# Shaping a minibinder for Campylobacter PCu(A)C

A lone arginine stands on one strand of the target site, among lysines, methionines and a loop with two consecutive prolines. The target is the Campylobacter copper chaperone PCu(A)C, possibly a single domain of it, and the binder is a helical minibinder of 87 residues.

Target sequence: MKKILSLCVLSSFILANEITINDPYVRQTPPNSKTTAFFMEIKNNSDKDVKLIKAQSSLSDTTEIHDHIMENGKKMMVQIPQITIKAHSSAILQPGGMHIMVLNLNQNITQDTKANLTLYFDDNSTIKLENINSKSIKK

Starting binder: SEEEKEKELKKKIVRTFKKVIKKYGKELGVKAEDKKLNKKILEFILDFFLDGSLEMAKAYGIGALKNEDLLEAIIIWLVNQYVEAEQ

Backbone model:
């Protein structure tokens, strides 16, 4: 009885974690910048939509989820509460689009900087990304 | 007006870029007489400050540009970013 129940719980837990993070990086900063951003592809291999609702960075206590909208022909950066990744689809976090913004930086992000990032999803799952590399703004 | 503020910002960036190339061009690998390269780098710099698609440019806005030493440092950094990416 208890062993069968435990096995069923484990099987359900394994099926809930079908998110893949591809090509994560943090953007290098010019002098005295108080902000940076993380970019990546979030691929959902499951049959249900998931939502990225929170992120936490090793670079600062303050992170936000942002996107860009067009307002009167002008691109505007806005904070959004979540990023939805549809079933069997990807969300692309890229310059000029959706991104994870880091605020209140106390250090520059250089070519030698490594960062950690934890992603929190609406199904209570988390993904820890360690030793994320930086990239320059031109590539 | 917003248009006049943007025009003044652009003038300040262009002026500072020219100073950076005159003073540091040799160290940065940018010859002042290479007009094609200088134009491409300047367009990249103007895009960084004026295009809303770059998150770092929004972090610096017009307020940061009142600090001339900071503006110069950012422009030196941008020239290096361009030159290293083209190699």
């Amino acid at each position: 009885m208890k062993k069968i129940l435990s096995l069923c719980v484990l099987s359900s837990f394994i099926l809930a974690n079908e998110i893949t993070i591809n090509d994560p990086y943090v953007r290098q900063t010019p002098p005295n910048s108080k902000t940076t951003a993380f970019f990546m592809e979030i691929k959902n291999n499951s049959d249900k939509d998931v939502k990225l609702i929170k992120a936490q960075s090793s670079l600062s206590d303050t992170t936000e989820i942002h996107d860009h909208i067009m307002e009167n022909g002008k691109k505007m950066m806005v904070q959004i509460p979540q990023i939805t990744i549809k079933a069997h689809s990807s969300a692309i976090l890229q310059p000029g689009g959706m991104h994870i913004m880091v605020l209140n930086l106390n250090q520059n992000i250089t070519q030698d900087t490594k960062a950690n990032l934890t992603l929190y999803f609406d199904d209570n799952s988390t993904i820890k990304l360690e030793n994320i590399n930086s990239k320059s703004i031109k590539k | 007006s917003e248009e006049e503020k943007e025009k003044e910002l652009k003038k300040k960036i262009v002026r500072t870029f020219k100073k950076v190339i005159k003073k540091y061009g040799k160290e940065l690998g940018v010859k002042a007489e290479d007009k094609k390269l200088n134009k491409k780098i300047l367009e990249f710099i103007l895009d960084f400050f004026l295009d809303g698609s770059l998150e770092m440019a929004k972090a610096y806005g017009i307020g940061a540009l009142k600090n001339e030493d900071l503006l110069e440092a950012i422009i030196i950094w941008l020239v290096n970013q361009y030159v290293e990416a083209e190699q």

Every structure described here, like every gain, loss or lack of change, is computed rather than measured. Each candidate makes replacements in the incumbent, the best binder so far.

## Helix 4 and the central loop

Candidate 1. Binder Tyr82 and Ala85 on helix 4 lie against target Lys138, with which binder Glu86 forms a salt bridge. What do Tyr82Ile, Ala85Pro and Glu86Phe do?

Result: The candidate underperforms the starting design in silico, and no reliable binding arrangement emerges. Losing the charge pair and putting proline in a helix are both plausible causes.

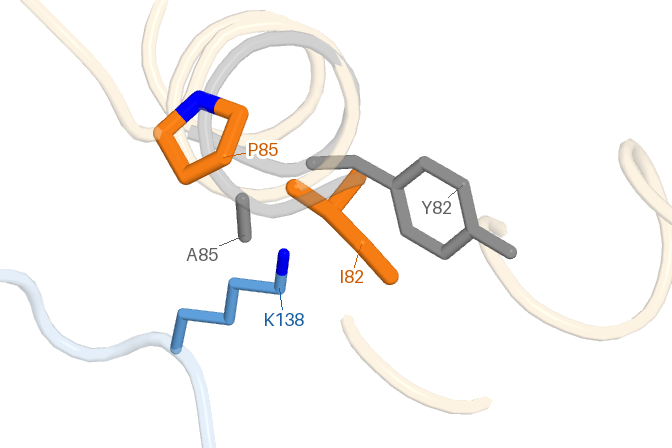
Ala85Pro and Tyr82Ile beside target Lys138, with old side chains gray, new ones orange and target residues blue. In every panel, a dashed line is a polar contact in that particular model; some don't hold up in repeat predictions, and the text doesn't count them.

Candidate 2. In the binder's central loop, Glu55 pairs with target Arg27 and touches Met77. Binder Tyr60 on helix 3 covers target Pro30 through Ser33, and binder Ile74 on helix 4 meets Pro30. How do Glu55Pro, Tyr60Val and Ile74Val fare?

Result: The set is predicted to be neutral and is not kept. Pro55 rests on target Thr36, Ala37, Met77 and Met101, while Val74 retains target Pro30 and Val60 only grazes it. New nonpolar packing may offset the lost salt bridge and aromatic ring.

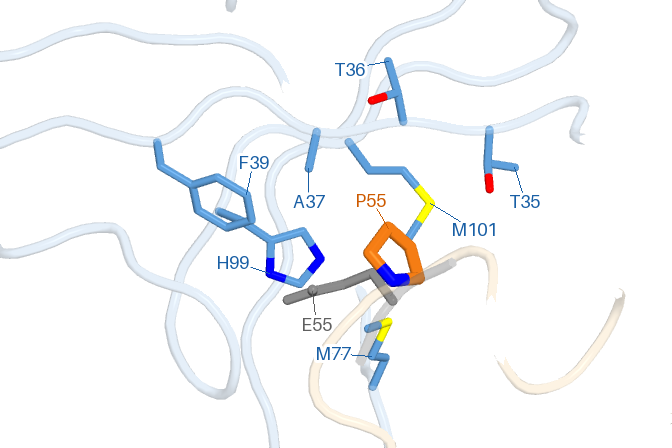
Glu55Pro with target Thr36, Ala37, Phe39, Met77 and Met101.

Candidate 3. Binder Glu55 still pairs with target Arg27, and binder Tyr60 and Ile74 still meet target Pro30. What follows from Glu55Asp, Tyr60Met and Ile74Phe?

Result: There is a large predicted loss, without a dependable model of the complex. The shorter acid may reach poorly, or phenylalanine may crowd the target's proline loop.

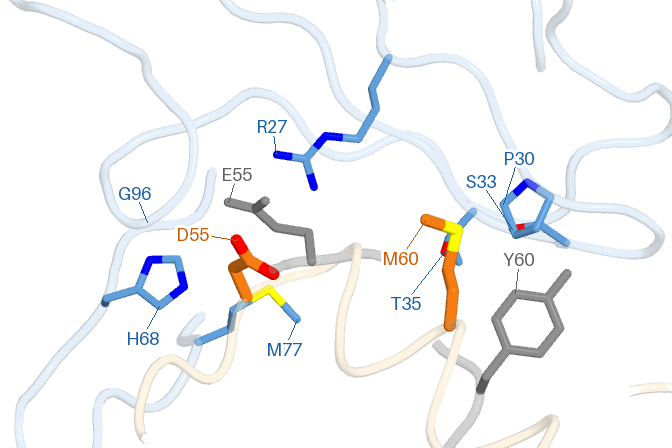
Tyr60Met and Glu55Asp with target Arg27, Pro30, Ser33 and Met77.

Candidate 4. Binder Phe48 on helix 2 touches target Ile137, binder Gln81 hydrogen-bonds to that residue's backbone, and binder Tyr82 meets target Lys138. What is the effect of Phe48Leu, Gln81His and Tyr82Asp?

Result: They are expected to reduce affinity sharply, and the binder cannot be placed with confidence. All three alter the contact with one short stretch of the target, so the blame cannot be divided.

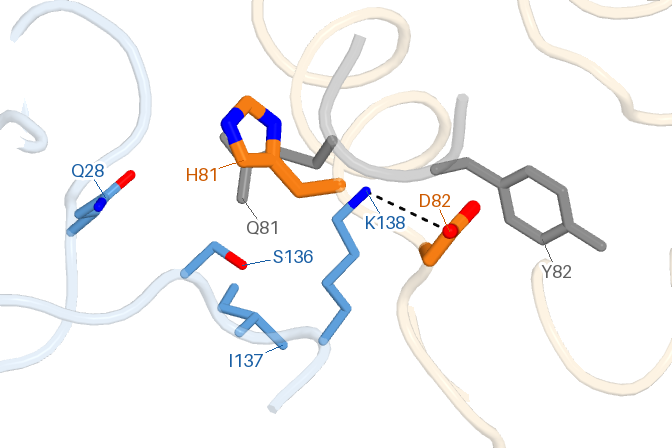
Gln81His and Tyr82Asp with target Gln28, Ser136, Ile137 and Lys138.

## Around the target's paired prolines

Candidate 5. Binder Tyr60 hydrogen-bonds to the backbone of target Pro31, while binder Tyr82 and Ala85 contact target Lys138. How does a design with Tyr60Ile, Tyr82Arg and Ala85Lys compare?

Result: It underperforms badly in silico, with no trustworthy placement. Two added positive charges beside a target lysine could be repulsive.

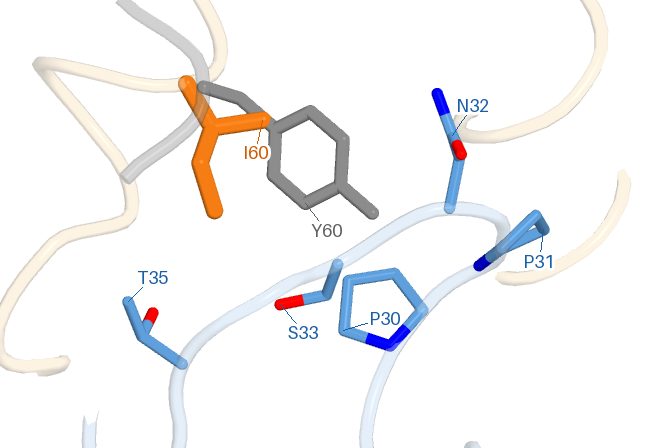
Tyr60Ile with target Pro30, Pro31, Asn32, Ser33 and Thr35.

Candidate 6. Binder Lys58 on helix 3 leans on target Met77, and binder Ile74 on target Pro30. What happens with Lys58Arg and Ile74Leu?

Result: The pair is predicted to be strongly deleterious, leaving the binding geometry uncertain. Both replacements preserve chemical character, so shape may matter, but the contacts do not explain so large an effect.

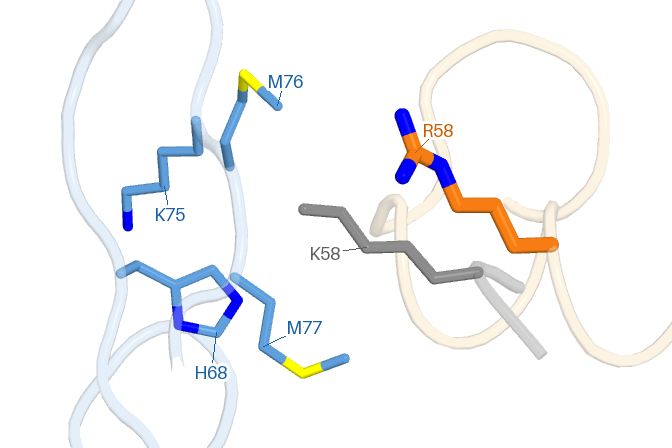
Lys58Arg with target His68, Lys75, Met76 and Met77.

Candidate 7. Binder Glu55 contacts target Arg27 and Met77. On binder helix 4, Glu68 has no steady partner and Leu70 brushes target Pro31 and Asn32. What do Glu55Pro, Glu68Asp and Leu70Gln bring?

Result: They bring a predicted gain, and this candidate becomes the incumbent. None of the new residues holds a steady target contact, but the binder shifts. Its Leu54 reaches target Met77, its Met56 meets target Ile137, and its Ala59 backbone hydrogen-bonds to target Thr35. Proline may favor this arrangement by restricting the loop, though its effect is not isolated.

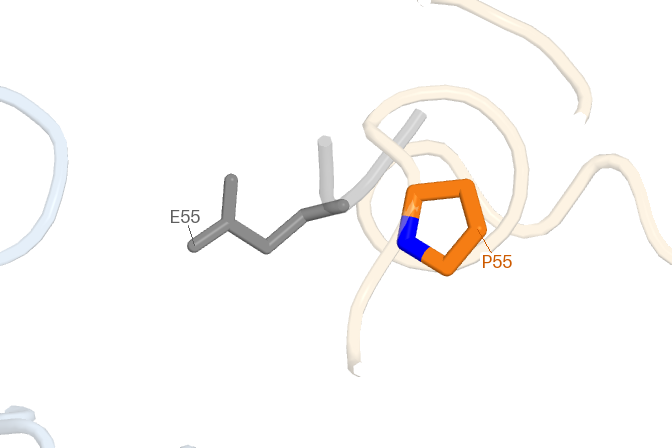
Glu55Pro, with the old binder laid onto the new pose and no target residue close enough to draw.

Candidate 8. Binder Phe44 touches target Ile137 and Lys138, and binder Ala73 grazes target Pro31. Binder Trp77 spans target Gln28 through Pro31 and Ile137, hydrogen-bonding to the Thr29 backbone. How do Phe44Ser, Ala73Leu and Trp77Phe perform?

Result: The predicted loss is large, and no credible complex forms in the model. Phenylalanine lacks tryptophan's hydrogen-bond donor and serine gives up an aromatic surface, either of which could contribute.

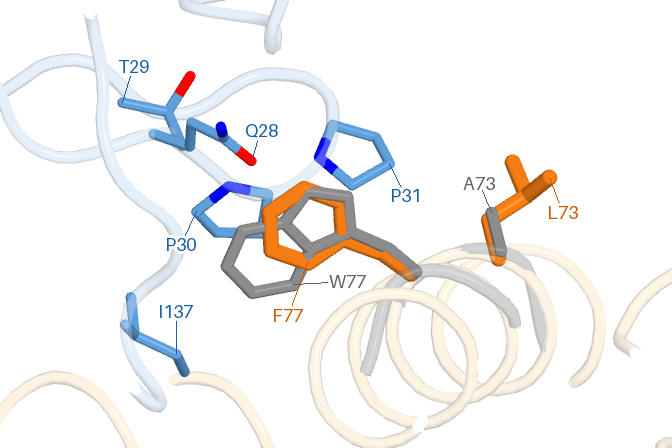
Trp77Phe and Ala73Leu, laid onto the earlier pose, with target Gln28 through Pro31 and Ile137.

Candidate 9. The backbone of binder Ala59 bonds to target Thr35, while binder Gln81 hydrogen-bonds to target Gln28 and the Ile137 backbone. What comes of Ala59Gly and Gln81Glu?

Result: They are expected to reduce affinity greatly, and the binder's position is unresolved. Glutamate cannot donate hydrogen bonds as glutamine does, and glycine may loosen helix 3.

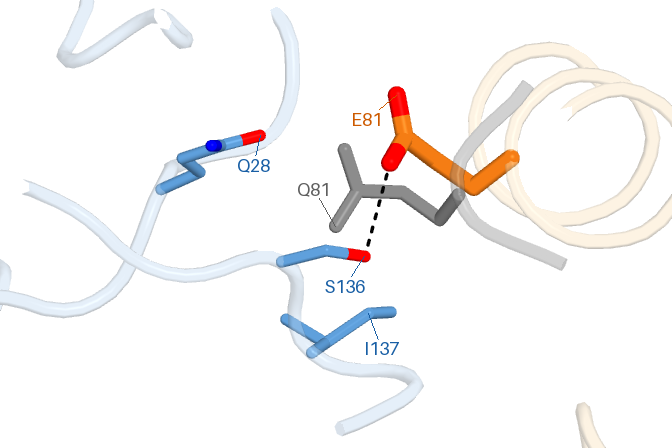
Gln81Glu with target Gln28, Ser136 and Ile137.

Candidate 10. Binder Ile74 now only skims target Pro31, and binder Leu46 and Asn80 have no steady target partners. What is predicted for Leu46Ile, Ile74Val and Asn80Lys?

Result: This candidate underperforms the incumbent in silico. Val74 lightly touches target Pro30 and Pro31, and the other two remain unengaged. The binder shifts, giving up the contacts that its Leu54, Met56 and Ala59 gained in candidate 7, and the new ones apparently fail to compensate.

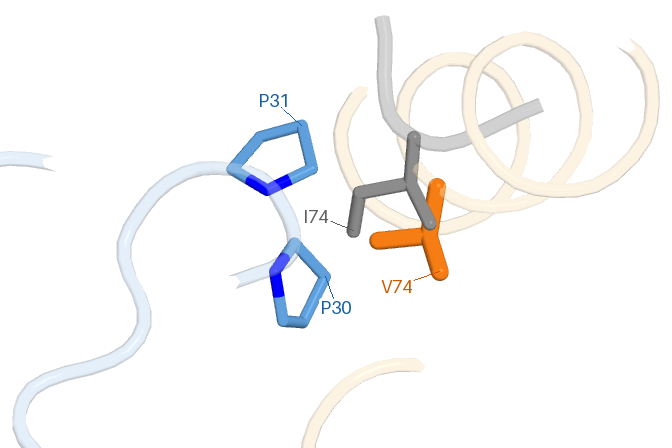
Ile74Val with target Pro30 and Pro31.

## The central loop, helix 3 and their surroundings

Candidate 11. Binder Leu54 sits against target His68 and Met77. Binder Tyr60 covers target Arg27 through Pro30 and Ile137, with hydrogen bonds to Gln28 and Ser33. What do Leu54Glu and Tyr60Val do?

Result: They are expected to enhance affinity, and both are carried forward. The binder moves again, so that Glu54 forms a salt bridge with target Arg27 and touches Pro95 and Ile137. Binder Asp51 and Ser53 engage target Lys75, and the binder's Gly52 backbone bonds to target His68. Val60 just reaches target Pro30, suggesting that the loop's polar network outweighs the lost tyrosine contacts.

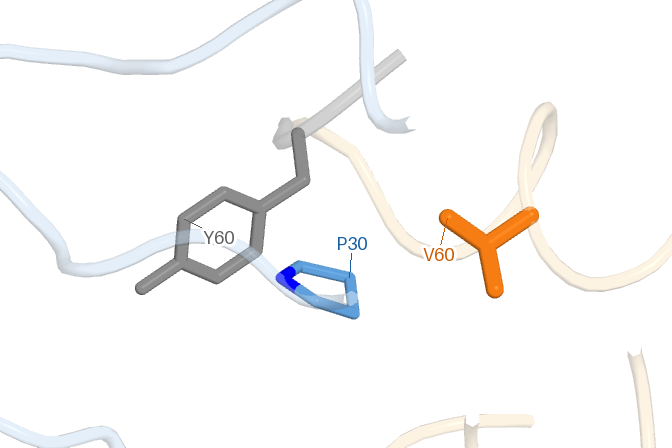
Tyr60Val beside target Pro30, with the old binder laid onto the new pose.

Candidate 12. Binder Asp51 and Glu86 pair with target Lys75 and Lys138, respectively, and binder Gln81 links target Gln28 and Ile137. How do Asp51Glu, Gln81Tyr and Glu86Tyr compare?

Result: They are predicted to be highly deleterious, with no convincing fit to the target. Tyrosine may be too bulky at position 81, and it cannot preserve the salt bridge at 86.

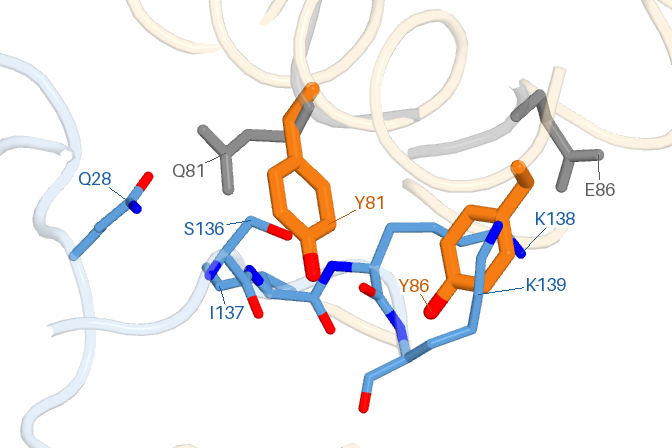
Gln81Tyr and Glu86Tyr, laid onto the earlier pose, with target Gln28 and Ser136 through Lys139.

Candidate 13. Binder Phe17 in helix 1, Glu33 in a loop and Ala59 in helix 3 currently make no lasting target contact. What follows from Phe17His, Glu33Lys and Ala59Glu?

Result: The candidate outperforms the incumbent in silico and takes its place. Glu59 hydrogen-bonds to target Ser33 and Thr35 and to the backbone of Lys34 and Thr35. Binder His17 and Lys33 remain unengaged, so the carboxylate, well suited to hydroxyl and backbone donors, is the likeliest contributor, though it is not tested alone.

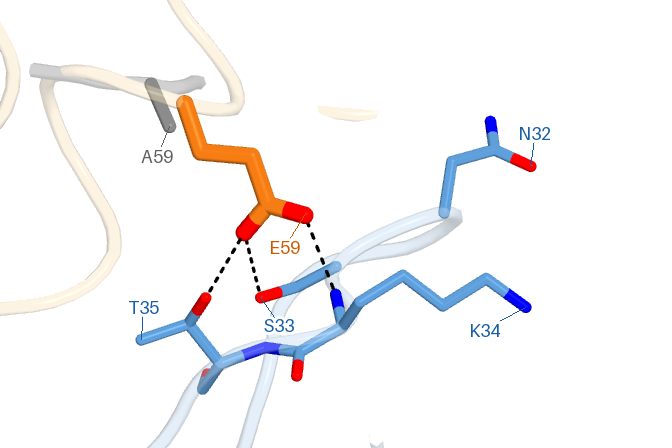
Ala59Glu with target Asn32, Ser33, Lys34 and Thr35.

Candidate 14. Neither binder Leu37 on helix 2 nor binder Lys58 has a steady target partner in this incumbent. What is the effect of Leu37Lys and Lys58Glu?

Result: The pair is predicted to be neutral, and the incumbent stays. Neither new side chain engages the target, and contacts gained and lost elsewhere appear to balance.

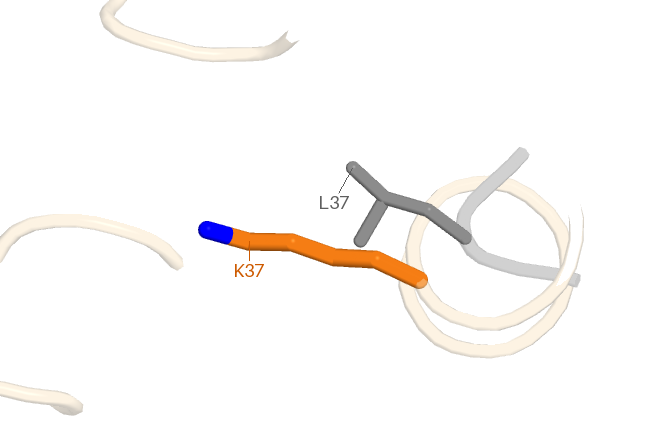
Leu37Lys, with no target residue close enough to draw.

Candidate 15. Binder Asp69 on helix 4, like Lys58, lacks a persistent target contact. How do Lys58Glu and Asp69Lys fare?

Result: Predicted affinity is essentially unchanged, and neither is kept. Both positions stay out of contact, which probably explains why they tolerate reversed charges.

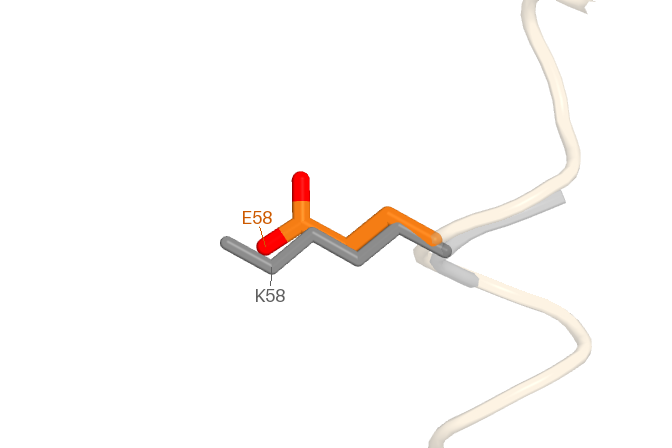
Lys58Glu, with no target residue near enough to show.

Candidate 16. Binder Asp51 pairs with target Lys75, binder Glu54 pairs with target Arg27, and binder Glu59 bonds to target Ser33 through Thr35. What happens with Asp51Glu, Glu54Asp and Glu59Pro?

Result: A large predicted loss follows. Glu51 scarcely reaches target Lys75, Asp54 keeps its salt bridge but loses its packing, and Pro59 holds no steady contact. The acids' lengths may matter, although removing the Glu59 hydrogen bonds could account for much of the loss.

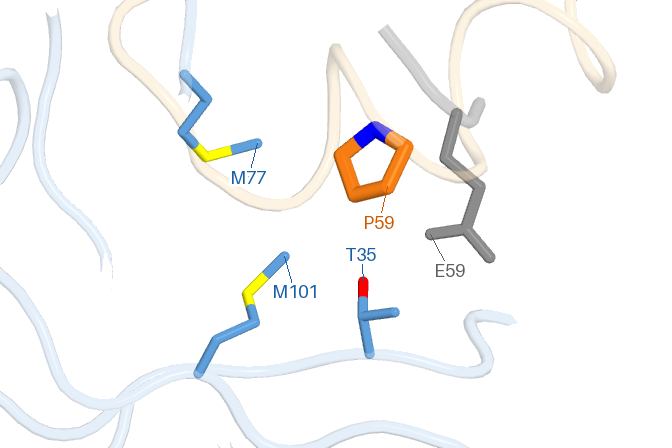
Glu59Pro with target Thr35, Met77 and Met101, the old binder laid onto the new pose.

Candidate 17. Binder Phe48 and Glu54 both touch target Ile137, Glu54 also pairs with target Arg27, and binder Leu50 has no steady partner. What do Phe48Leu, Leu50Arg and Glu54Arg do?

Result: The design underperforms by a wide margin in silico and has no reliable placement. An arginine facing target Arg27 is probably repelled, and the other replacements may disturb packing around helix 2.

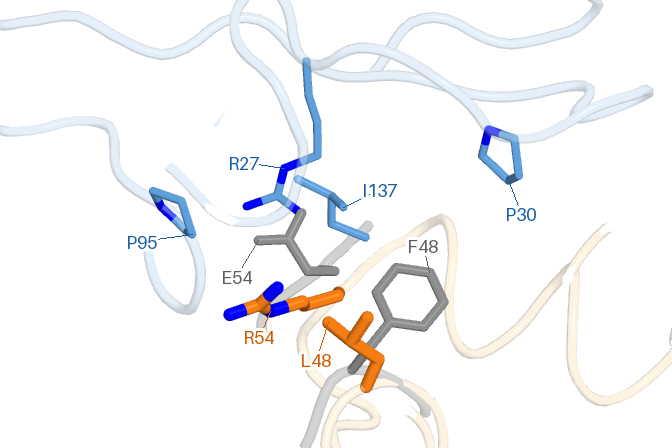
Glu54Arg and Phe48Leu with target Arg27, Pro30, Pro95 and Ile137.

## The whole interface

Candidate 13 is the best design overall, with a large predicted gain over the start and a confidently modelled interface. It carries Phe17His, Glu33Lys, Leu54Glu, Glu55Pro, Ala59Glu, Tyr60Val, Glu68Asp and Leu70Gln.

Final binder: SEEEKEKELKKKIVRTHKKVIKKYGKELGVKAKDKKLNKKILEFILDFFLDGSEPMAKEVGIGALKNDDQLEAIIIWLVNQYVEAEQ

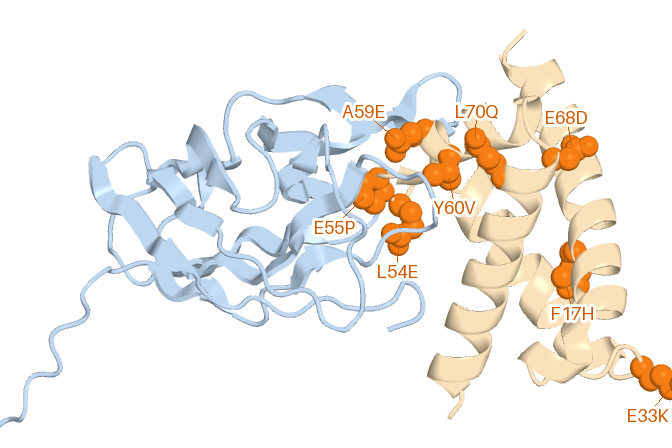
The whole final complex, with the target pale blue, the binder pale orange and side chains that differ from the start as orange spheres.

Because every candidate combines replacements, preferences at single positions are inferences. The predictions favor an aromatic anchor, with binder Trp77 against the target's paired prolines and binder Phe44 and Phe48 on target Ile137. Beside it, they favor an amide at binder position 81 to link target Gln28 and Ile137, and binder Tyr82, Ala85 and Glu86 around target Lys138.

They also favor well-placed acids on the binder: Asp51 for target Lys75, Glu54 for target Arg27, and Glu59 for target Ser33 through Thr35. Binder Pro55 suits the nonpolar patch of target Ala37, Phe39 and Met101. In this arrangement valine suffices at binder position 60, and position 58 accepts either charge.

The predictions disfavor positive charges facing target Arg27 or Lys138, smaller side chains in the aromatic anchor, replacement of binder Gln81, leucine or phenylalanine at binder position 74, and proline at the binder's helical positions 59 and 85.